Student: What surface does this minibinder cover on its target, a Fis family transcriptional regulator from Paraburkholderia?

Target: MATPRKDKQRSRSDMEARRSKTLYLPLPRAEADPIILRFRMALETVRGGHADRLTVNLLATVVLLTRFLTEAGHGLLDLAVFDDAETALGNILKEGNETDVWTIGQPVTDILTVIVNEHDRQLRETRLQAIAEASRRFDRHFAPS

Starting binder: MREKSLRELLKEELEFNFKMFEKFKKKVEEVDDPELKELVEIVEEELGGGSPTLGFGFFLAIT

Predicted structure:
């Protein structure tokens, strides 16, 4: 028994409408809240004196994603804040690679906290399509192709 | 003597982490959450191949 073409056309159109609506809205809270929790846990690991290579990599990731979203028009922080964070994390990565010491001092931790708070707002308020585009920009720089 | 920037240093670090990400991505597929799977599919179609970084974010969301 053949499905009418009109019904198949409607179903595809309905699916496309759902995809468009999904991309126009921010991430659902069920997906966004655990993501930001992991970045906040990285900050707590720093405050406890237990930062390691993964901790620094996660914090560098959130700095760059927050910056990319800010450059795309979805941010409230001055770009100089990201310049300071990137410089500090670069020095920490260099020292960590040479010495296996991943210490993050209080002034840098304060800057990273401001950035994580901003990223939390971005995840809650920014349409998913823009979040995905910032993540794609990150992937072009850092993931294997 | 020129020092590597954060972005150059991070690329060297994340190549290892990207390989670990594929293991985490398979675990996302095993989770019985059809809304999350649909969300990932929509993002992958929009970007023409997905986003490893955003996919890793979803994996963190389920762990």
């Amino acid at each position: 028994m053949a499905t009418p073409r009109k019904d198949k056309q409607r179903s595809r159109s309905d699916m496309e409408a759902r995809r468009s609506k999904t991309l126009y809205l921010p991430l659902p809270r069920a997906e966004a809240d655990p993501i930001i929790l992991r970045f906040r846990m990285a900050l707590e690991t720093v405050r406890g004196g237990h930062a390691d290579r993964l901790t620094v990599n996660l914090l560098a990731t959130v700095v760059l994603l927050t910056r990319f979203l800010t450059e795309a028009g979805h941010g409230l922080l001055d770009l100089a804040v990201f310049d300071d964070a990137e410089t500090a994390l670069g020095n920490i990565l260099k020292e960590g690679n040479e010495t296996d010491v991943w210490t993050i001092g209080q002034p840098v931790t304060d800057i990273l906290t401001v950035i994580v708070n901003e990223h939390d707002r971005q995840l809650r308020e920014t349409r998913l399509q823009a979040i995905a585009e910032a993540s794609r920009r990150f992937d072009r720089h850092f993931a294997p192709s | 003597m020129r020092e590597k920037s954060l972005r150059e240093l991070l690329k060297e670090e994340l190549e290892f982490n990207f390989k670990m990400f594929e293991k985490f991505k398979k675990k996302v597929e095993e989770v019985d959450d059809p809304e999350l799977k649909e969300l990932v599919e929509i993002v992958e179609e929009e970007l023409g191949g997905g986003s490893p970084t955003l996919g890793f974010g979803f994996f963190l969301a389920i762990t």

Tutor: Its three helices cover a largely helical surface, with hydrophobic patches among charged side chains. All structures and outcomes here are computed predictions about the interface, not measurements. The residues we change are the binder's, and their contact partners are the target's. Each variant is compared with the parent sequence, the best design so far.

Student: What about leucine in place of Phe18, which touches Ala143 and Pro144, and tyrosine in place of Phe58, which touches Leu27?

Tutor: Predicted affinity decreases. No reliable binding arrangement emerges, so contacts cannot explain why.

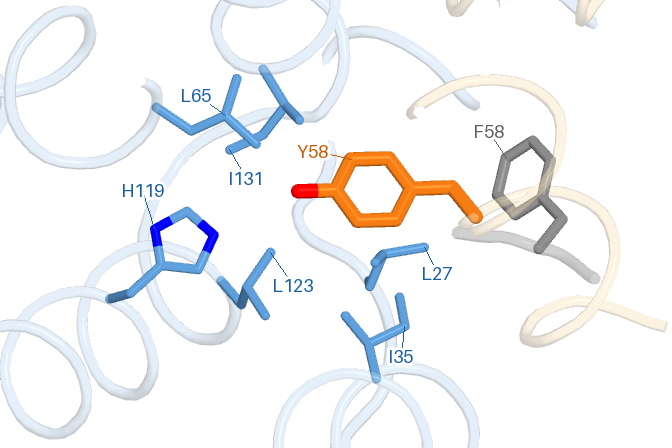
Tyrosine in place of Phe58 near target Leu27 and Ile35, with the old side chain gray, the new one orange and target residues blue. Dashes in these pictures mark polar contacts in a single prediction; only those that persist from model to model count as bonds in the text.

Student: Binder Leu9 meets Leu93 and Lys94; Leu10 meets Asn57, Ala60, Phe138 and Phe142; Glu46 touches Leu23 and hydrogen-bonds to Gln129. Suppose we put isoleucine in place of Leu9, phenylalanine in place of Leu10 and leucine in place of Glu46?

Tutor: That variant ranks lower. Its placement is uncertain, and no single change can be blamed.

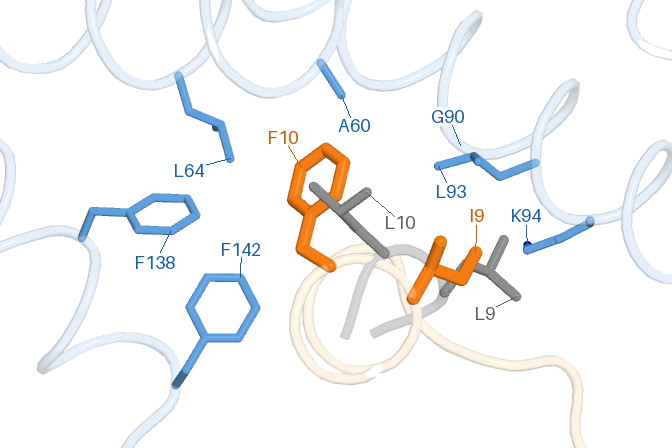
Phenylalanine in place of Leu10 and isoleucine in place of Leu9, near target Leu93, Lys94 and Phe142.

Student: And glutamate in place of Arg7, isoleucine in place of Leu10 and phenylalanine in place of Val43?

Tutor: Arg7 forms a salt bridge with Glu86, Leu10 lies against Phe138 and Phe142, and Val43 touches Leu128. A weaker binder is expected, with no dependable pose. Glutamate might repel Glu86, but that is only an inference.

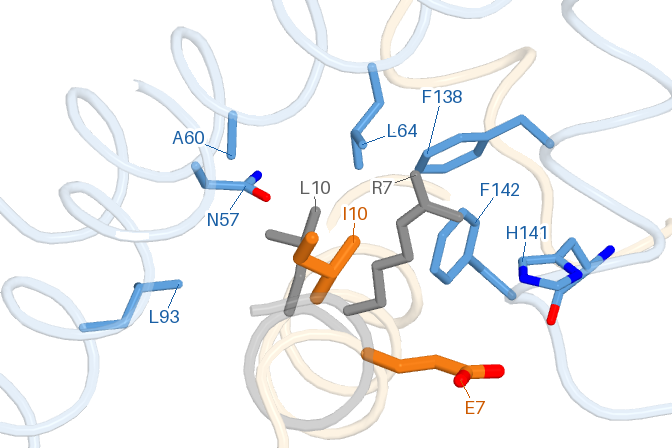
Isoleucine in place of Leu10 and glutamate in place of Arg7, near target Leu64 and Phe142.

Student: What about isoleucine in place of Leu9, alanine in place of Gly50 and valine in place of Thr53?

Tutor: Leu9 rests on Leu93 and Lys94, while Gly50, in a loop, has no regular partner. Thr53 touches Leu65 and Phe138 and hydrogen-bonds to Asp139 through both backbone and side chain. Predicted affinity falls, and the complex is too uncertain to reveal a cause.

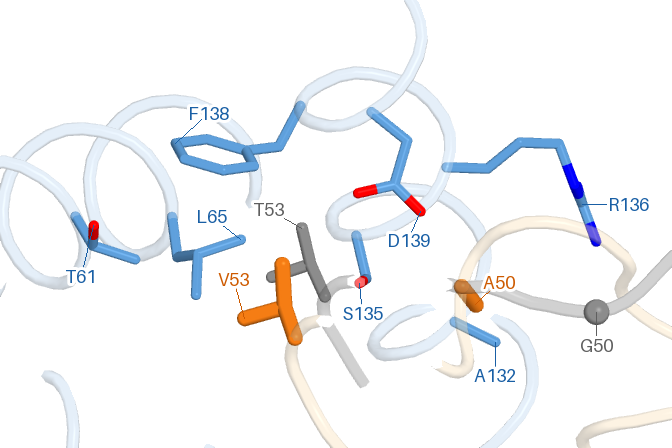
Valine in place of Thr53 and alanine in place of Gly50, near target Leu65, Phe138 and Asp139.

Student: Take glutamine in place of Leu10, beside the target's Phe138 and Phe142, and tyrosine in place of Glu46, the partner of Gln129.

Tutor: It ranks lower and cannot be placed reliably. A polar amide may suit that hydrophobic patch poorly, though the tyrosine could also matter.

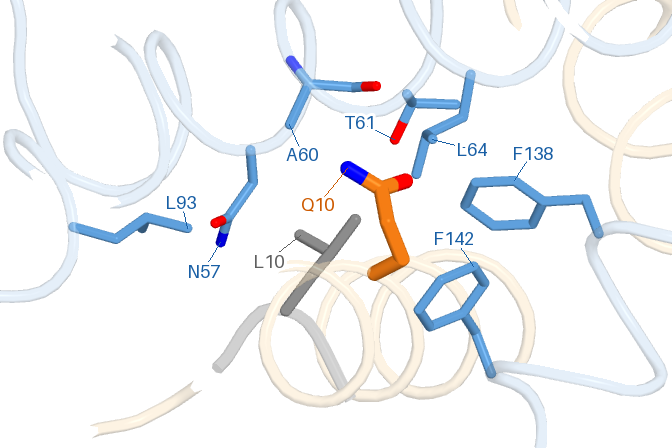
Glutamine in place of Leu10, with the variant overlaid on the parent's pose near target Ala60, Phe138 and Phe142.

Student: How about valine in place of Ile42, lysine in place of Leu47 and leucine in place of Phe56?

Tutor: Ile42 contacts Arg19, Thr22 and Leu23; Leu47 contacts Ala132 and Arg136; Phe56 grazes Leu58. Predicted affinity is about unchanged, and the parent sequence stays. The binder shifts and none of the new residues holds a contact, so the contacts don't explain this tolerance.

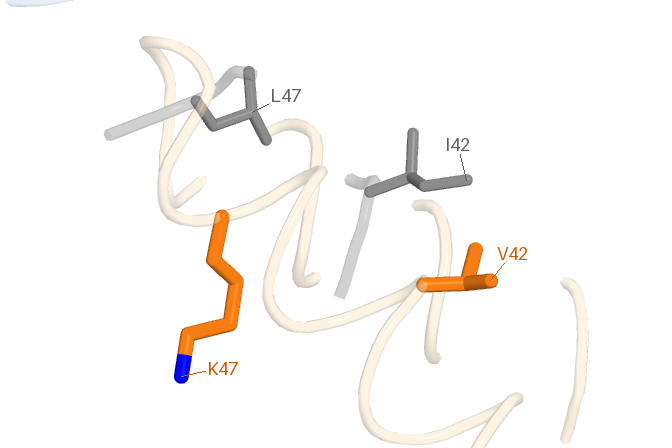
Valine in place of Ile42 and lysine in place of Leu47, with the old binder overlaid on the new pose.

Student: What happens with phenylalanine in place of Leu10, arginine in place of Phe16 and glutamate in place of Gly50? Only Leu10 has consistent partners: Asn57, Ala60, Phe138 and Phe142.

Tutor: Predicted affinity increases, and all three changes enter the parent sequence. Phe10 keeps those partners and adds Thr61 and Leu64. Arg16 sits near the like-charged Arg53, and Glu50 stays free of the target. The ring may fill the patch better, but it also appears in an earlier, lower-ranking variant, so it cannot take sole credit.

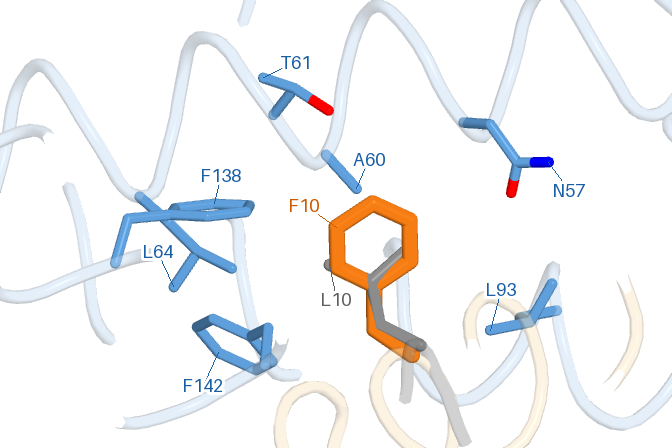
Phenylalanine in place of Leu10, among target Thr61, Leu64, Phe138 and Phe142.

Student: Binder Phe18 now touches just Pro144, and Ile62 has no lasting contact. What of tyrosine in place of Phe18 and serine in place of Ile62?

Tutor: This is expected to be a weaker binder. Tyr18 still meets Pro144, but the binder moves and its Glu38 loses a salt bridge to Arg18, which may contribute.

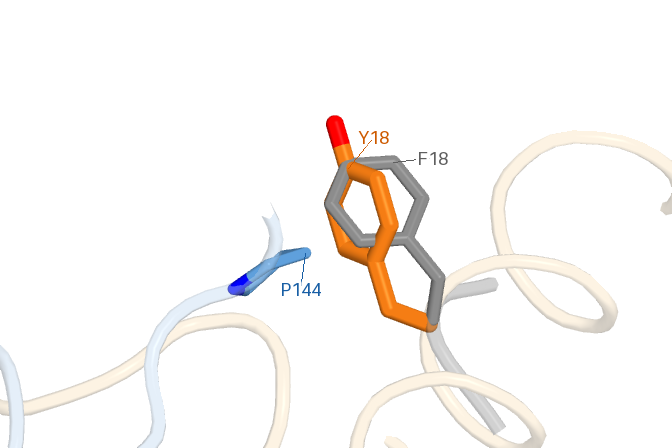
Tyrosine in place of Phe18, beside target Pro144.

Student: And arginine in place of Pro52, alanine in place of Phe59 and serine in place of Ile62?

Tutor: Of these, only Pro52 regularly touches the target, at Asp139. The variant ranks lower. Arg52 merely brushes Asp139, and binder Thr53 loses its packing against Leu65 and Ser135. Proline may help set the start of the third helix, though its role isn't isolated.

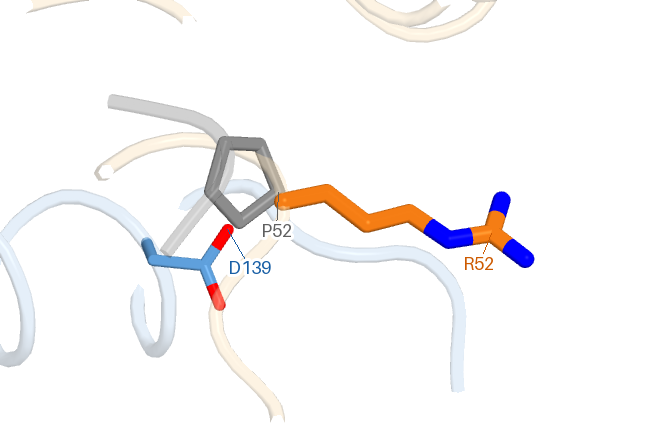
Arginine in place of Pro52, beside target Asp139.

Student: Consider valine in place of Arg7, methionine in place of Leu39 and asparagine in place of Thr53.

Tutor: Arg7 pairs with Glu86 and touches Leu64 and Phe142; Leu39 contacts Pro28, Glu31 and Leu128; Thr53 bonds to Asp139. Predicted affinity decreases sharply, with no trustworthy pose. Disturbing contacts on all three helices together may be too much.

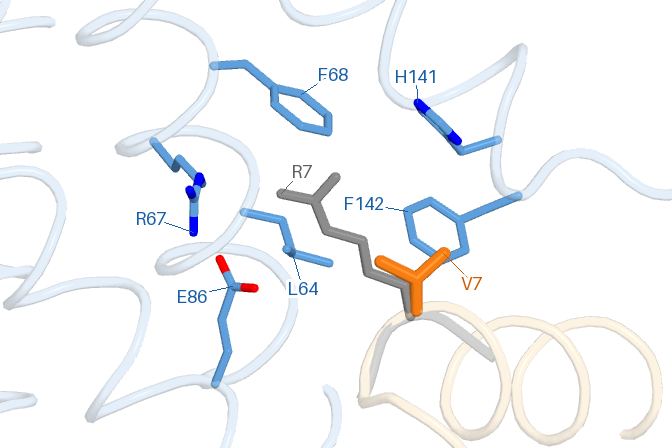
Valine in place of Arg7, near target Leu64, Glu86 and Phe142.

Student: What about methionine in place of Leu14, valine in place of Thr53 and leucine in place of Gly57?

Tutor: Leu14 touches Phe142, Thr53 meets Leu65, Ser135, Phe138 and Asp139, and Gly57 scarcely reaches Ile35. This variant is expected to be a much stronger binder and becomes the parent sequence. Met14 adds Phe138, and Leu57 nestles against Ile35, Phe39 and Leu65. Val53 gives up the side-chain hydrogen bond to Asp139 but keeps the backbone one and its packing. Covering hydrophobic surface that glycine leaves open is a plausible reason, although the three changes arrive together.

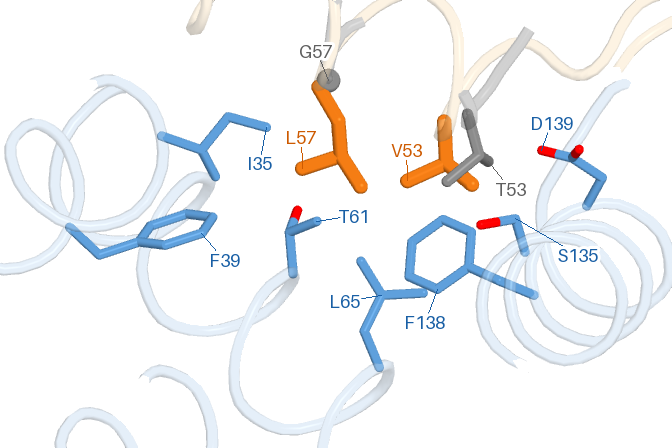
Valine in place of Thr53 and leucine in place of Gly57, near target Ile35, Phe39, Leu65 and Asp139.

Student: Suppose we use lysine in place of Arg16, near Arg53, and tyrosine in place of Leu60, which contacts Ile35, Arg38, Phe39 and Leu58?

Tutor: It ranks lower. Lys16 still faces a like charge, Tyr60 loses Ile35 and Phe39, and binder Val53 and Leu57 both leave Leu65. Perhaps the bulkier, more polar ring keeps the third helix from settling closely.

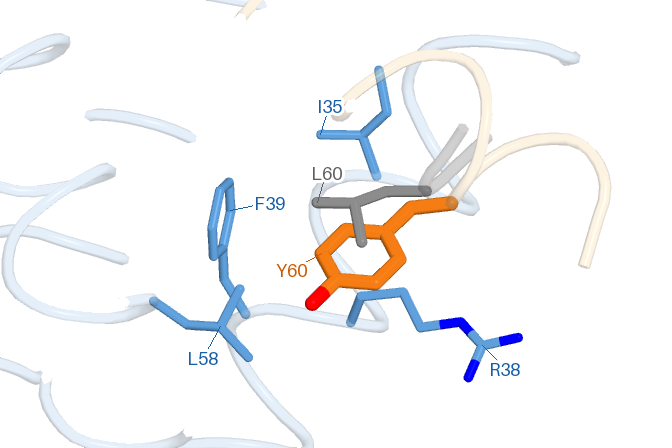
Tyrosine in place of Leu60, near target Ile35, Arg38, Phe39 and Leu58.

Student: And leucine in place of Phe10, glutamate in place of Ile42 and glycine in place of Glu46?

Tutor: Phe10 currently touches Ala60, Leu64, Leu93 and Phe142. Ile42 covers Arg19, Thr22 and Leu23, and Glu46 meets Leu23 and Gln129. Predicted affinity decreases. Leu10 contacts Ala60, Phe138 and Phe142, but the binder shifts, Glu42 and Gly46 find no steady partners, and neighboring contacts disappear. This suggests the second helix loses its grip.

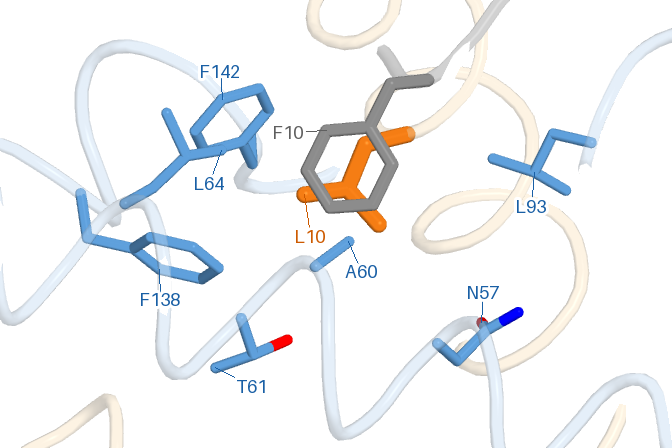
Leucine in place of Phe10, near target Ala60, Phe138 and Phe142.

Student: Binder Glu38 and Glu45 form salt bridges with Arg18 and Arg19 respectively, while Arg16 faces Arg53. What about glutamate in place of Arg16, aspartate in place of Glu38 and serine in place of Glu45?

Tutor: The variant ranks about level and isn't carried forward. Asp38 keeps its bridge, Ser45 only skims Arg19, and Glu16 has no stable partner. Relieved repulsion may offset the lost bridge, or neither may matter much.

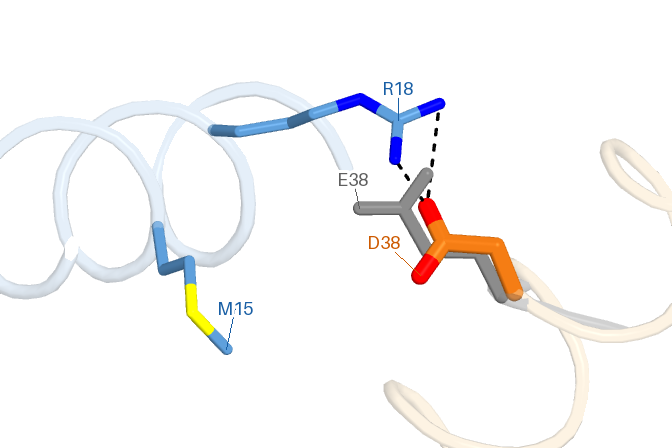
Aspartate in place of Glu38, near target Met15 and Arg18.

Student: What follows from isoleucine in place of Phe10 and isoleucine in place of Phe56?

Tutor: Phe10 lies against Ala60, Leu64, Leu93 and Phe142, and Phe56 against Leu58. Predicted affinity increases, and both changes join the parent sequence. Ile10 touches Glu86 and Gly90 instead, while Ile56 has no persistent contact. Binder Met14 gains Ala60 and Thr61, and Glu13 adds a backbone hydrogen bond with Asn57, although Arg7 loses its salt bridge. Removing the ring at position 10 may let Met14 occupy the patch; the earlier Ile10 variant lacks that methionine.

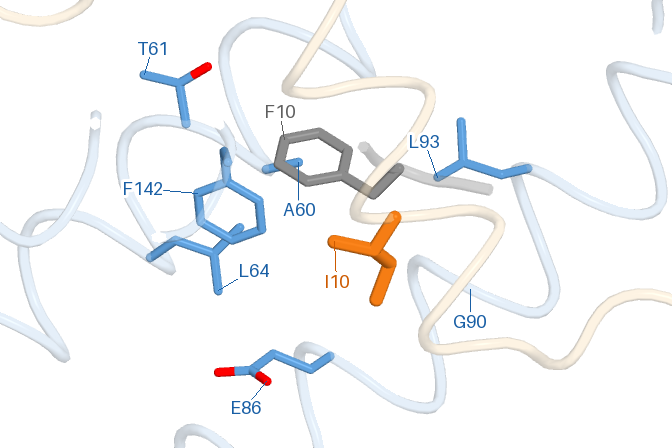
Isoleucine in place of Phe10, near target Ala60, Glu86 and Gly90.

Student: What about phenylalanine in place of Ile10, now against Glu86 and Gly90, with lysine in place of Ser51, which hydrogen-bonds to Asp139?

Tutor: That ranks far lower. Phe10 returns to the patch around Ala60 and Phe142, Lys51 hardly reaches Asp139, and the binder shifts, losing hydrogen bonds from its Lys11 to His141 and its Glu13 to Asn57. Either the ring or the loss of serine's bond could be responsible.

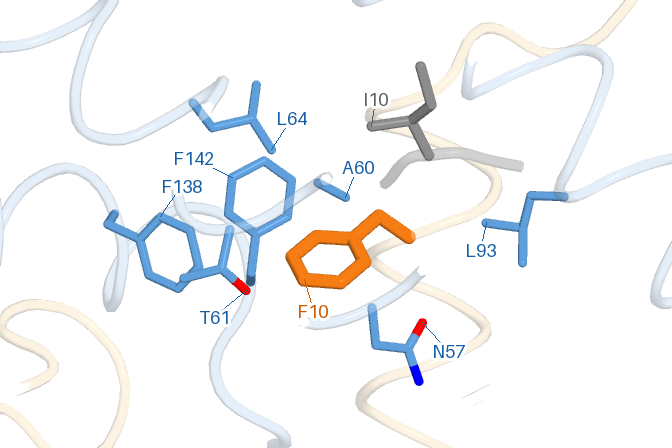
Phenylalanine in place of Ile10, near target Ala60, Leu64, Phe138 and Phe142.

Student: And leucine in place of Glu46, lysine in place of Ser51 and arginine in place of Pro52?

Tutor: Glu46 now bridges to Arg19 besides meeting Leu23 and Gln129, and Ser51 and Pro52 both engage Asp139. A much weaker binder is expected. The pose moves, Leu46 disengages, Lys51 grazes Ser135, and Arg52 lies against Asp139. Neither positive residue forms a salt bridge there, so added charge apparently doesn't replace the lost polar contacts.

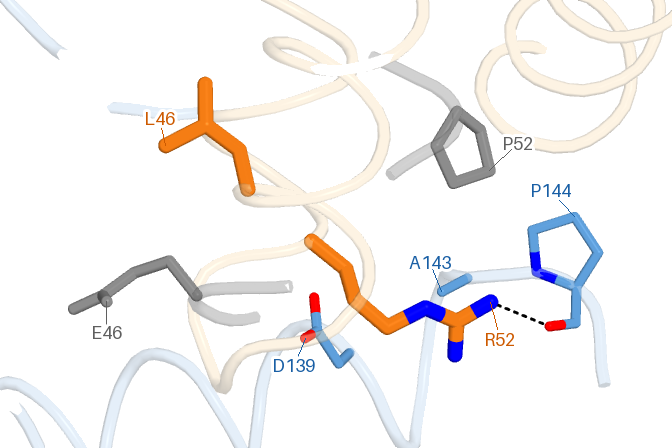
Leucine in place of Glu46 and arginine in place of Pro52, with the old binder overlaid on the new pose and target Asp139, Ala143 and Pro144 shown.

Student: Which design is best overall?

Tutor: The one carrying Ile10, Met14, Arg16, Glu50, Val53, Ile56 and Leu57. It ranks far higher than the start, and its interface is predicted with confidence.

Final binder: MREKSLRELIKEEMERNFKMFEKFKKKVEEVDDPELKELVEIVEEELGGESPVLGILFFLAIT

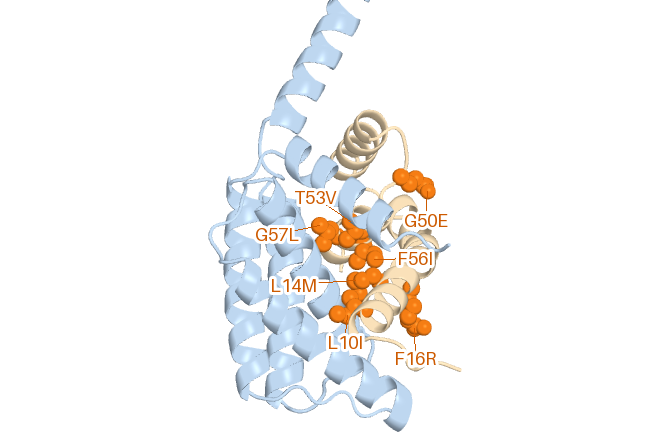
The final complex, with the target pale blue, the binder pale orange and side chains that differ from the start as orange spheres.

Student: So what does this target want from a binder?

Tutor: The predictions favor hydrophobic coverage of two patches, though no change is tested alone. On the binder's first helix, flexible Met14 covers Ala60, Thr61, Leu64, Phe138 and Phe142, flanked by aliphatic Ile10 and aromatic Phe18. On the third, Val53 meets Phe138, while leucines at 57 and 60 cover Ile35 and Phe39.

They also favor keeping the binder's small, polar Ser51 and rigid Pro52 against Asp139, and its acidic Glu46 reaching Arg19 and Gln129. Binder positions 16 and 45 look more forgiving, and either acid at 38 pairs with Arg18. They disfavor variants with long positive side chains at 51 or 52, tyrosine at 18 or 60, glutamine at 10, or Glu46 replaced.